Researcher: The target is a nuclear transport factor 2 family protein from a Chloroflexota bacterium.

Target sequence: MCYRRPAAGGPRVSPSVDDRLEILDLAARYNHAVDSGDHEGVAALFTEDGAIEATMTGTIAGRAAIADYIGSRPDGWQRRRHLNSNAIIEGVPGDEDAARLVLSLLVVSRREHVVPRLHGRYEDELRREDGEWRFARRRIIVDADGASGRRAEG

Starting minibinder sequence: NKKEKIKKQKDQMQFVLNMLENEPEVSKEDYEKLKKLFKKFLDNGGDDKDFLEFMKFLKKRVPKSVLLDILFPP

A model of the two together, with the target as the first chain:
Amino acid sequence: MCYRRPAAGGPRVSPSVDDRLEILDLAARYNHAVDSGDHEGVAALFTEDGAIEATMTGTIAGRAAIADYIGSRPDGWQRRRHLNSNAIIEGVPGDEDAARLVLSLLVVSRREHVVPRLHGRYEDELRREDGEWRFARRRIIVDADGASGRRAEG
Amino acid sequence: NKKEKIKKQKDQMQFVLNMLENEPEVSKEDYEKLKKLFKKFLDNGGDDKDFLEFMKFLKKRVPKSVLLDILFPP
């Protein structure tokens, strides 16, 4: 049996300031590419064997599949803005080429007014590949818990 | 394996129903039909045909703007 030693008060593994800035840029580039319909640009932000995970799709692995996934949204993206906030960036002990990122996600669209479309978060595994930070896996978690108001009625 | 596939299909249909329950652009009639199709899938022990029927109805009746957020979250 092998226990991880509890490191109460031990140092937190944090990427360098430069790496943290590059990771934030990566997340921003994803959102701009998605919002502009640049599906190949989105796929390029993933490692070669990178993947998107979401409830309806499961795992979509590889850049070609990711580009197809993003490109299947011909009408939705031109009036949407993906907004991230509350970034948490953590390093991986013993691996300076790996990191984790968690972001709050709000997607808005414009019709007559700016309208919220979905709410959730990204949970990301990141890897430095060929000197650049990329998504190894992006888990897309859409909050679907609107049932609390409905529970009161039913 | 087959058990895992059925669990994933069940989770997917449940997720859709949760997303649509408060959606004003989906009629109550269409929402209730989706619930009936989910129940049919469950009653038949997770038949692929029932899952496909649910997905076909979803794609046919749910407005595209809503459907994109469910099927293809970016």

Modeller: Every structure and binding effect discussed here is a computed prediction, and nothing has been measured.

Researcher: The first trial puts S65->E/L68->M into the binder. Is that beneficial, detrimental or neutral?

Modeller: Neutral, by prediction. Both positions lie in the binder's fourth helix. S65's backbone hydrogen-bonds to target R117, whereas the glutamate bonds to target R80 through its backbone and forms a salt bridge with R111. At 68, a backbone bond to target R73 gives way to methionine packing against target R73 and P74. Binder F15 also loses touch with target A144, so gains and losses may cancel. The starting design remains the current lead.

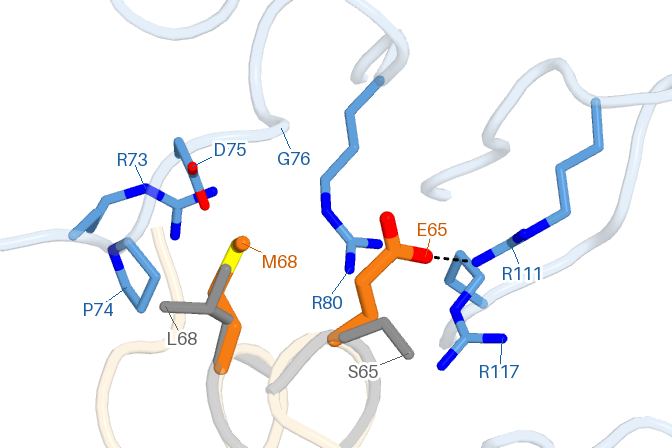
S65->E/L68->M near target R73, P74, R80, R111 and R117, with old side chains in gray, new ones in orange and target residues in blue. In every panel, a dashed line is a polar contact in that particular model; a bond that most other predictions lack is treated as absent in the text.

Researcher: Does E21->Q raise binding?

Modeller: It doesn't; predicted binding is flat. This binder loop glutamate has no stable contact with the target, and glutamine only grazes target R151. The charge seems to matter little here, and E21 stays.

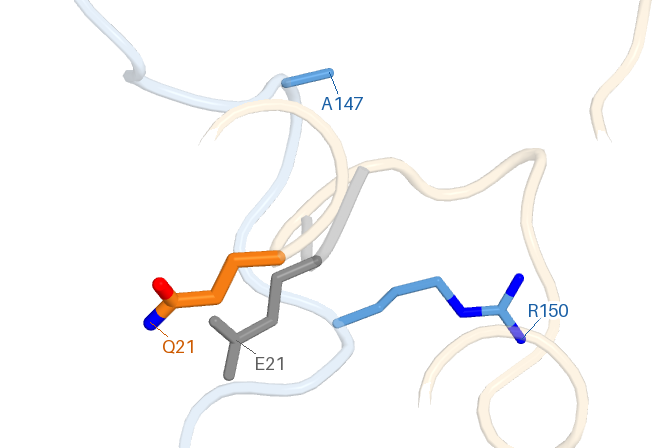
E21->Q with target A147 and R150.

Researcher: If the current lead acquires F15->M, which way would binding move?

Modeller: Downward, the prediction says. F15, in the binder's first helix, lies against target T55, M56, V142 and A144. With methionine, no reliable binding position emerges. A broad, rigid ring probably covers this mostly nonpolar patch better than a flexible chain, so F15 stays.

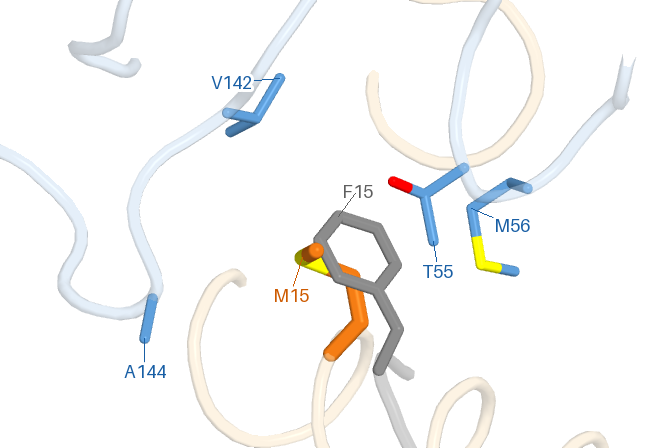
F15->M with target T55, M56, V142 and A144.

Researcher: True or false: the V66->L variant would outperform the current lead.

Modeller: False, the two are predicted to tie. In the fourth helix, the longer leucine rests against target R117, which valine only brushes. The binder shifts, however: its F72 gains target T57 but loses packing with R73, and its V16 leaves target M56. That looks like an even exchange, and it isn't kept.

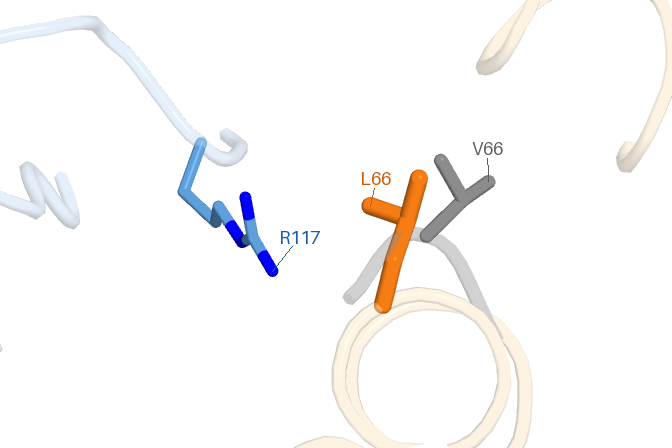
V66->L beside target R117.

Researcher: Will the target be bound less tightly after F72->Y?

Modeller: No, more tightly, in the prediction. In the binder's tail, F72 packs against target Y69, S72 and R73, with a backbone bond to R73. Tyrosine lies against target R73 and P74 instead, while the binder's own P74 gains contact with target L105, I140 and V142. The hydroxyl may suit the ring's partly polar surroundings and help the tail settle. This becomes the current lead.

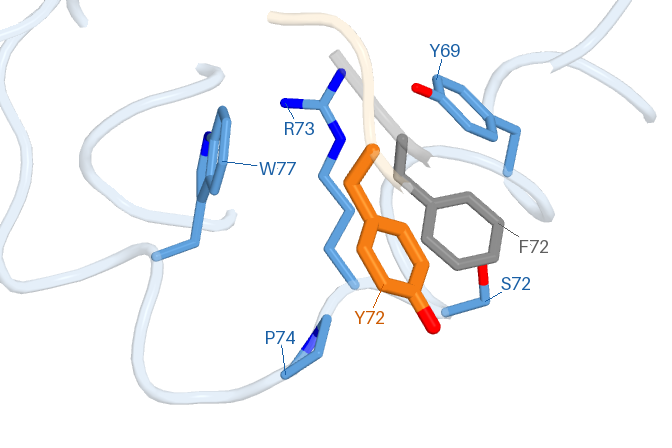
F72->Y with target Y69, S72, R73, P74 and W77.

Researcher: How would you label L71->R: beneficial, detrimental or neutral?

Modeller: Strongly detrimental, as modelled. Binder L71, at the end of the fourth helix, only skims target M56, yet with arginine the complex can't be placed with confidence. A positive charge plausibly fits poorly beside that methionine, on a target already rich in arginine. Leucine stays.

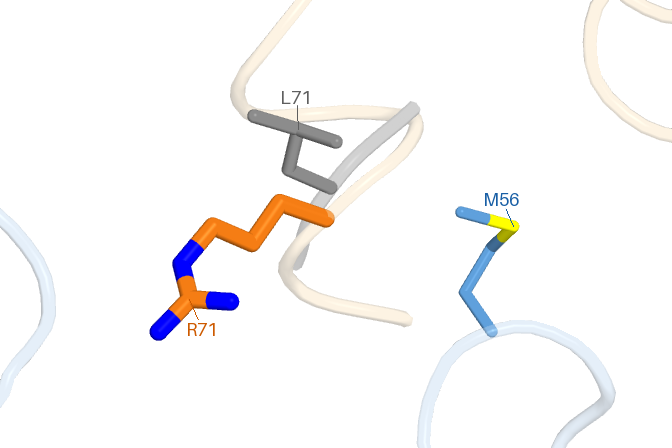
L71->R beside target M56.

Researcher: Does R61->K improve binding?

Modeller: It doesn't; it lowers predicted binding. Neither side chain, in the binder's third helix, keeps a contact with the target. Farther away, binder P73 loses target T57, and binder P74 loses target L105 and V107. The contacts don't show how so mild a substitution disturbs the tail. R61 stays.

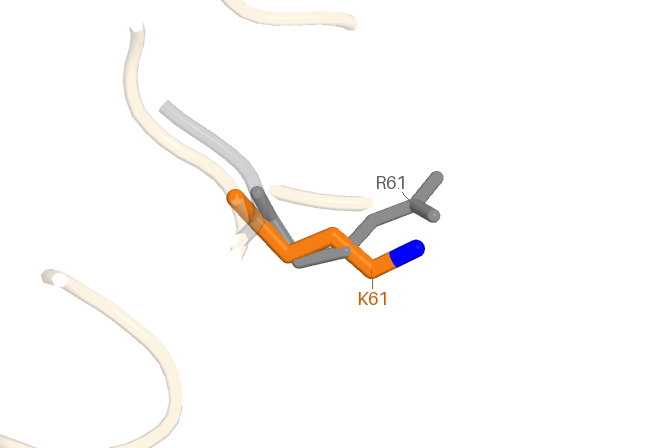
R61->K, with no target residue near enough to be drawn.

Researcher: Suppose the current lead takes on E23->N. Where does binding go?

Modeller: Upward, most likely, according to the model. Neither glutamate nor asparagine makes a lasting target contact from this binder loop, so the contacts don't explain the gain. The variant becomes the current lead.

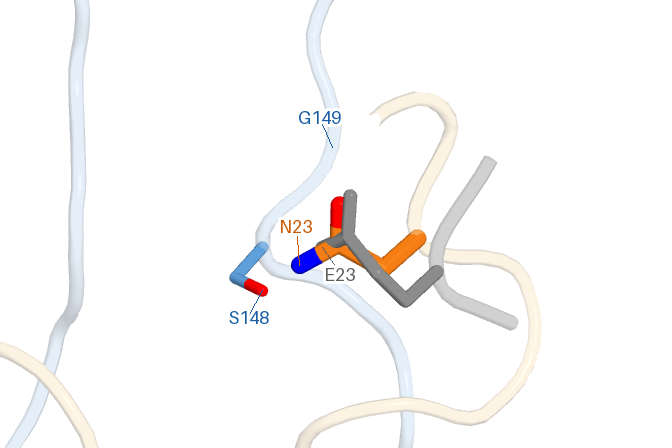
E23->N with target S148 and G149.

Researcher: True or false: D69->R would outperform the current lead.

Modeller: False, it is predicted to underperform badly. D69, in the binder's fourth helix, forms salt bridges with target R80 and R117 and packs against R117 and L118. Arginine yields no dependable bound arrangement, presumably because reversing the charge turns attraction into repulsion. D69 stays.

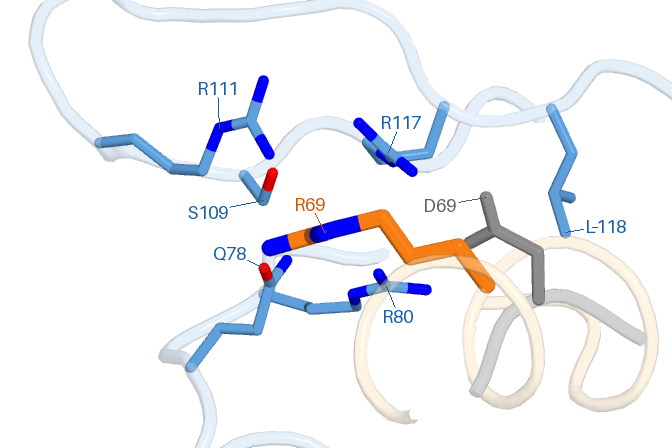
D69->R laid onto the earlier design's pose, with target R80, R111, R117 and L118.

Researcher: Is the target held less tightly after K8->E/E25->K/L68->F/D69->E?

Modeller: Yes, far less tightly by prediction, and the binding position becomes uncertain. In the current lead, binder K8 grazes target T57 and G58, loop residue E25 and D69 both pair with target R117, and L68 packs against target P74 and R80. Reversing the charge at 25, enlarging 68 or lengthening the acid at 69 could each do harm, but this trial can't separate them. None is kept.

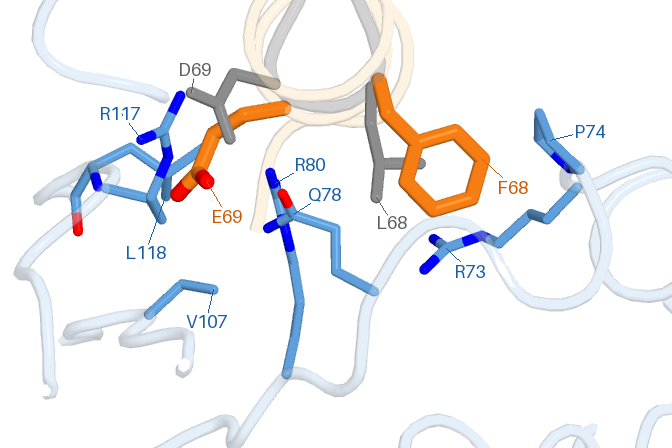
L68->F/D69->E laid onto the earlier design's pose, with target R73, P74, R80, R117 and L118.

Researcher: Which label fits N18->Q/N23->M/D69->E/I70->N: beneficial, detrimental or neutral?

Modeller: Highly detrimental, in the prediction, with no trustworthy placement of the binder. Its N18, in the first helix, normally touches target A144 and makes a backbone bond with G146. Binder N23 has no steady partner, and I70 brushes target M56. D69->E recurs from the previous trial, which suggests that the salt bridges need aspartate's shorter reach, though it is never tested alone. The current lead stands.

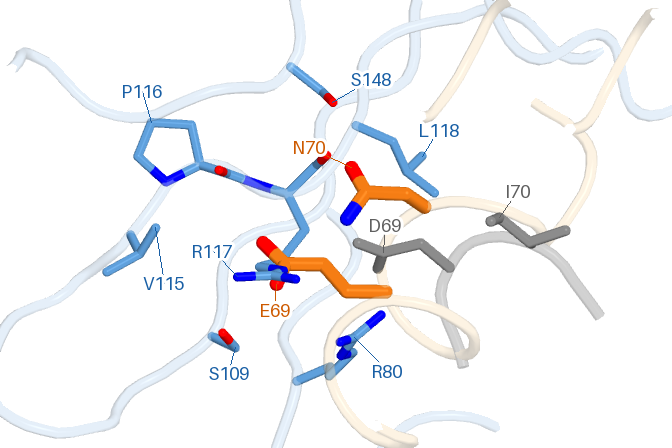
D69->E/I70->N laid onto the earlier design's pose, with target R80, S109, R117 and L118.

Researcher: Does K8->E alone raise binding?

Modeller: It doesn't; computed binding stays level. The first-helix lysine's faint contact with target T57 and G58 disappears, as does binder L68's packing on target R80. This position seems tolerant, so the earlier loss involving K8->E probably needs the other substitutions. K8 stays.

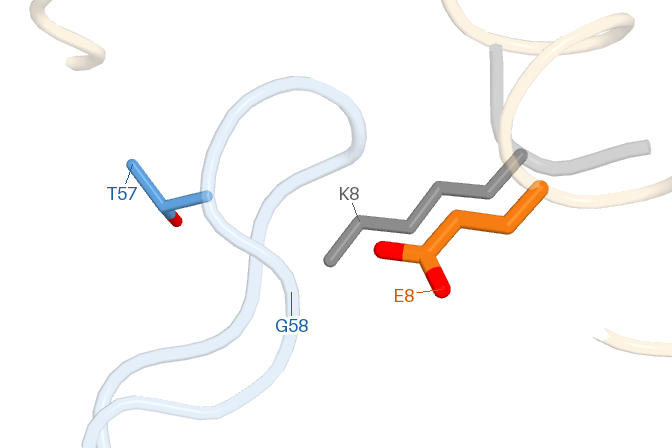
K8->E with target T57 and G58.

Researcher: If the current lead acquires P24->E/Y72->S, which way does binding move?

Modeller: Sharply downward, by prediction, and the model finds no convincing complex. Binder P24 only grazes target G149 and R150, while binder Y72 lies against target R73 and P74. Serine removes that aromatic surface, and replacing proline may loosen the binder's loop. Either could contribute, and neither is kept.

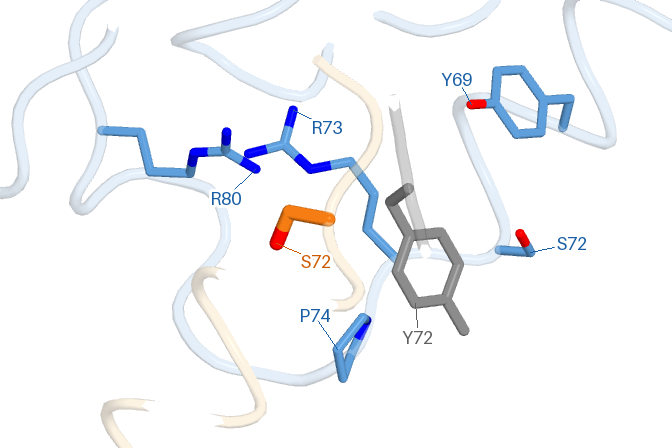
Y72->S with target Y69, S72, R73, P74 and R80.

Researcher: True or false: L68->A/P73->K would beat the current lead.

Modeller: False, it is expected to fall far behind, with no well-defined binding position. Binder L68 packs against target P74 and R80. Binder P73 sits among target A54, M56, T57 and I140, with a backbone bond to Y69. Alanine gives up packing surface, and lysine puts a flexible, charged chain into a largely nonpolar spot. Their separate effects are unknown, and both are dropped.

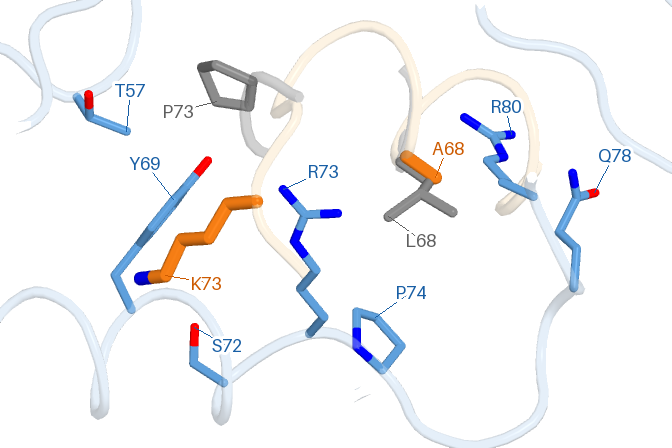
L68->A/P73->K laid onto the earlier design's pose, with target T57, Y69, R73, P74 and R80.

Researcher: Will the target be bound less tightly after D11->E/L20->V/V62->A/P74->G?

Modeller: No, the prediction is tighter binding. Binder position 11 just reaches target T55 with either acid, and positions 20 and 62 have no steady contact before or after. At the binder's terminus, glycine gives up proline's packing against target H82, L105, V107, L118, I140 and V142, but keeps the backbone bonds to Y30 and Y122.

The binder also shifts. Its P73 loses target A54, T57 and the bond to Y69, while its M55, I70 and L71 close around target M56. A more flexible terminus may allow this, although no single substitution can take the credit. All four enter the current lead.

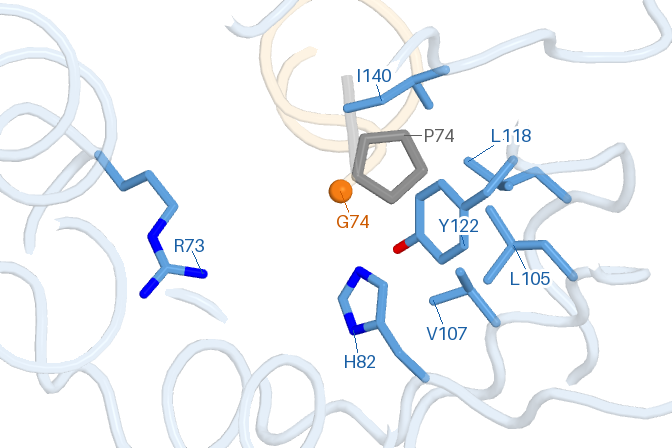
P74->G with target H82, L105, V107, L118, Y122 and I140.

Researcher: Is S65->E/L71->F beneficial, detrimental or neutral?

Modeller: Beneficial, as modelled. Binder E65 keeps serine's backbone bond to target R80, and adds salt bridges with R79 and R80, a hydrogen bond to S109 and packing against R117. Binder F71, like leucine, lies against target M56 and bonds through its backbone to Y69.

An acid suits these arginines, and a ring suits methionine. Yet S65->E brings no predicted gain alongside L68->M in the first trial, so the benefit may depend on the shifted binder or on F71. Both substitutions join the current lead.

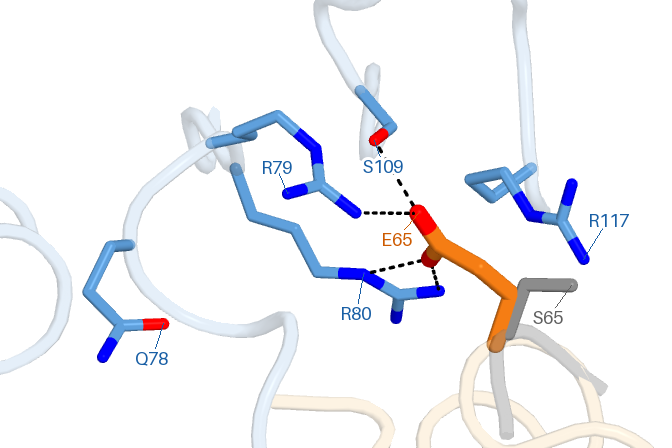
S65->E with target Q78, R79, R80, S109 and R117.

Researcher: Does G74->V raise binding?

Modeller: It doesn't; the prediction is about the same. Valine retains the backbone bonds to target Y30 and Y122 and adds packing against target V34, Y69, I70 and H82. Binder E65 also gains a salt bridge with target R117. Since these additions bring no advantage, the terminal backbone may matter more than filling the pocket. Glycine stays.

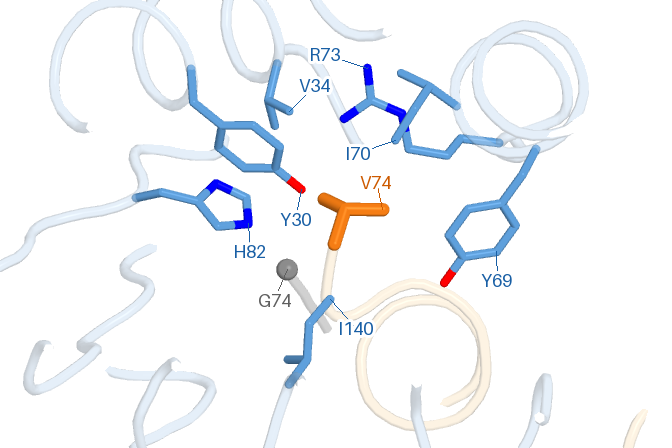
G74->V with target Y30, V34, Y69, I70 and H82.

Researcher: With V16->I/E21->K/D48->K/L68->K in the current lead, which way would binding go?

Modeller: Downward, the model suggests. Binder position 16 still packs against target M56, 21 loses a faint contact with target R151, and 48 touches nothing steadily either way. Lysine at 68 keeps target P74 and R80 and bonds to D75's backbone, but loses leucine's packing with R73, G76 and W77.

Binder E65 also loses target R79 and S109, and binder M55 leaves target M56. Added positive charge may be unwelcome against so many arginines, though the substitutions aren't tested separately. None is kept.

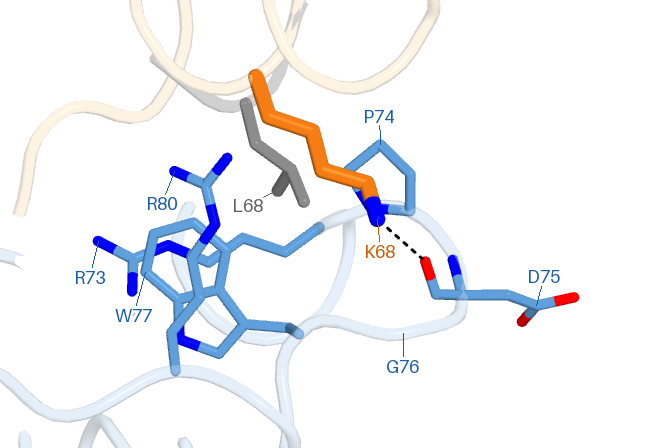
L68->K with target R73, P74, D75, G76, W77 and R80.

Researcher: True or false: F15->D/F71->R would outperform the current lead.

Modeller: False, it is predicted to do much worse. Binder D15 touches and hydrogen-bonds to target T55, but loses the ring's contact with M56, V142 and A144. Binder R71 keeps the backbone bond to target Y69 but no longer packs against M56. Binder Q12 also loses its bond to target M56's backbone, M55 leaves that methionine, and M19 leaves target A144.

Charges seem to undo this nonpolar cluster, in line with the earlier F15->M and L71->R results, although their shares here are unknown. The current lead stands.

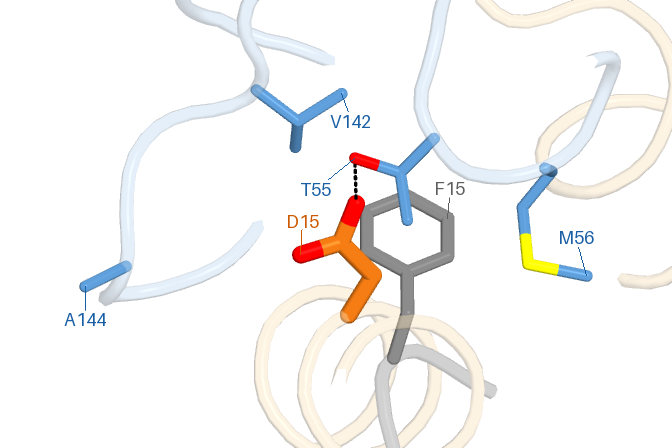
F15->D with target T55, M56, V142 and A144.

Researcher: Which design is best overall?

Modeller: The one carrying D11->E/L20->V/E23->N/V62->A/S65->E/L71->F/F72->Y/P74->G. It is predicted to bind far better than the starting design, and its interface is modelled with confidence.

Final sequence: NKKEKIKKQKEQMQFVLNMVENNPEVSKEDYEKLKKLFKKFLDNGGDDKDFLEFMKFLKKRAPKEVLLDIFYPG

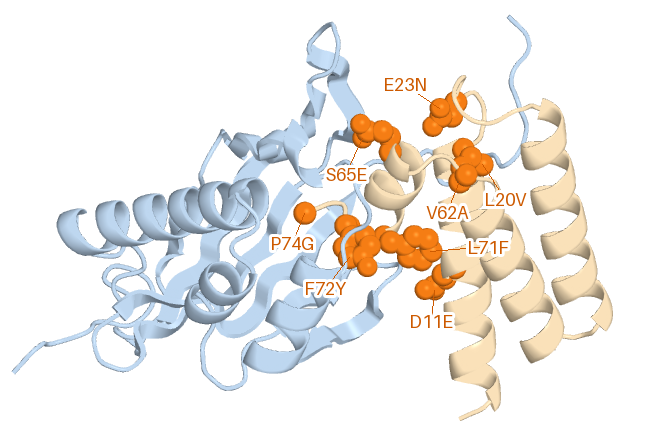
The whole final complex, with the target in pale blue, the binder in pale orange and side chains that differ from the start as orange spheres.

Researcher: What does this target want from a binder?

Modeller: The predictions favor nonpolar cover for target M56, V142 and A144. Binder F15 spans that patch, M19 helps at V142 and A144, and V16, M55, I70 and F71 surround M56, while Q12 hydrogen-bonds to the target's backbone there.

They also favor acids facing the target's arginines: binder D69 at R80 and R117, E65 at R79 and R80, and E25 at R117. Leucine at binder 68 and tyrosine at 72 pack along target R73 and P74. Proline at binder 73 meets target I140 and V142, and the terminal backbone bonds to target Y30 and Y122, where glycine and valine serve about equally.

The clearest things to avoid, by these predictions, are arginine at binder 69 or 71 and losing the ring at 15. Glutamate at 69, serine at 72, lysine at 25 or 73, and alanine, phenylalanine or lysine at 68 are also suspect, though each appears only in combination.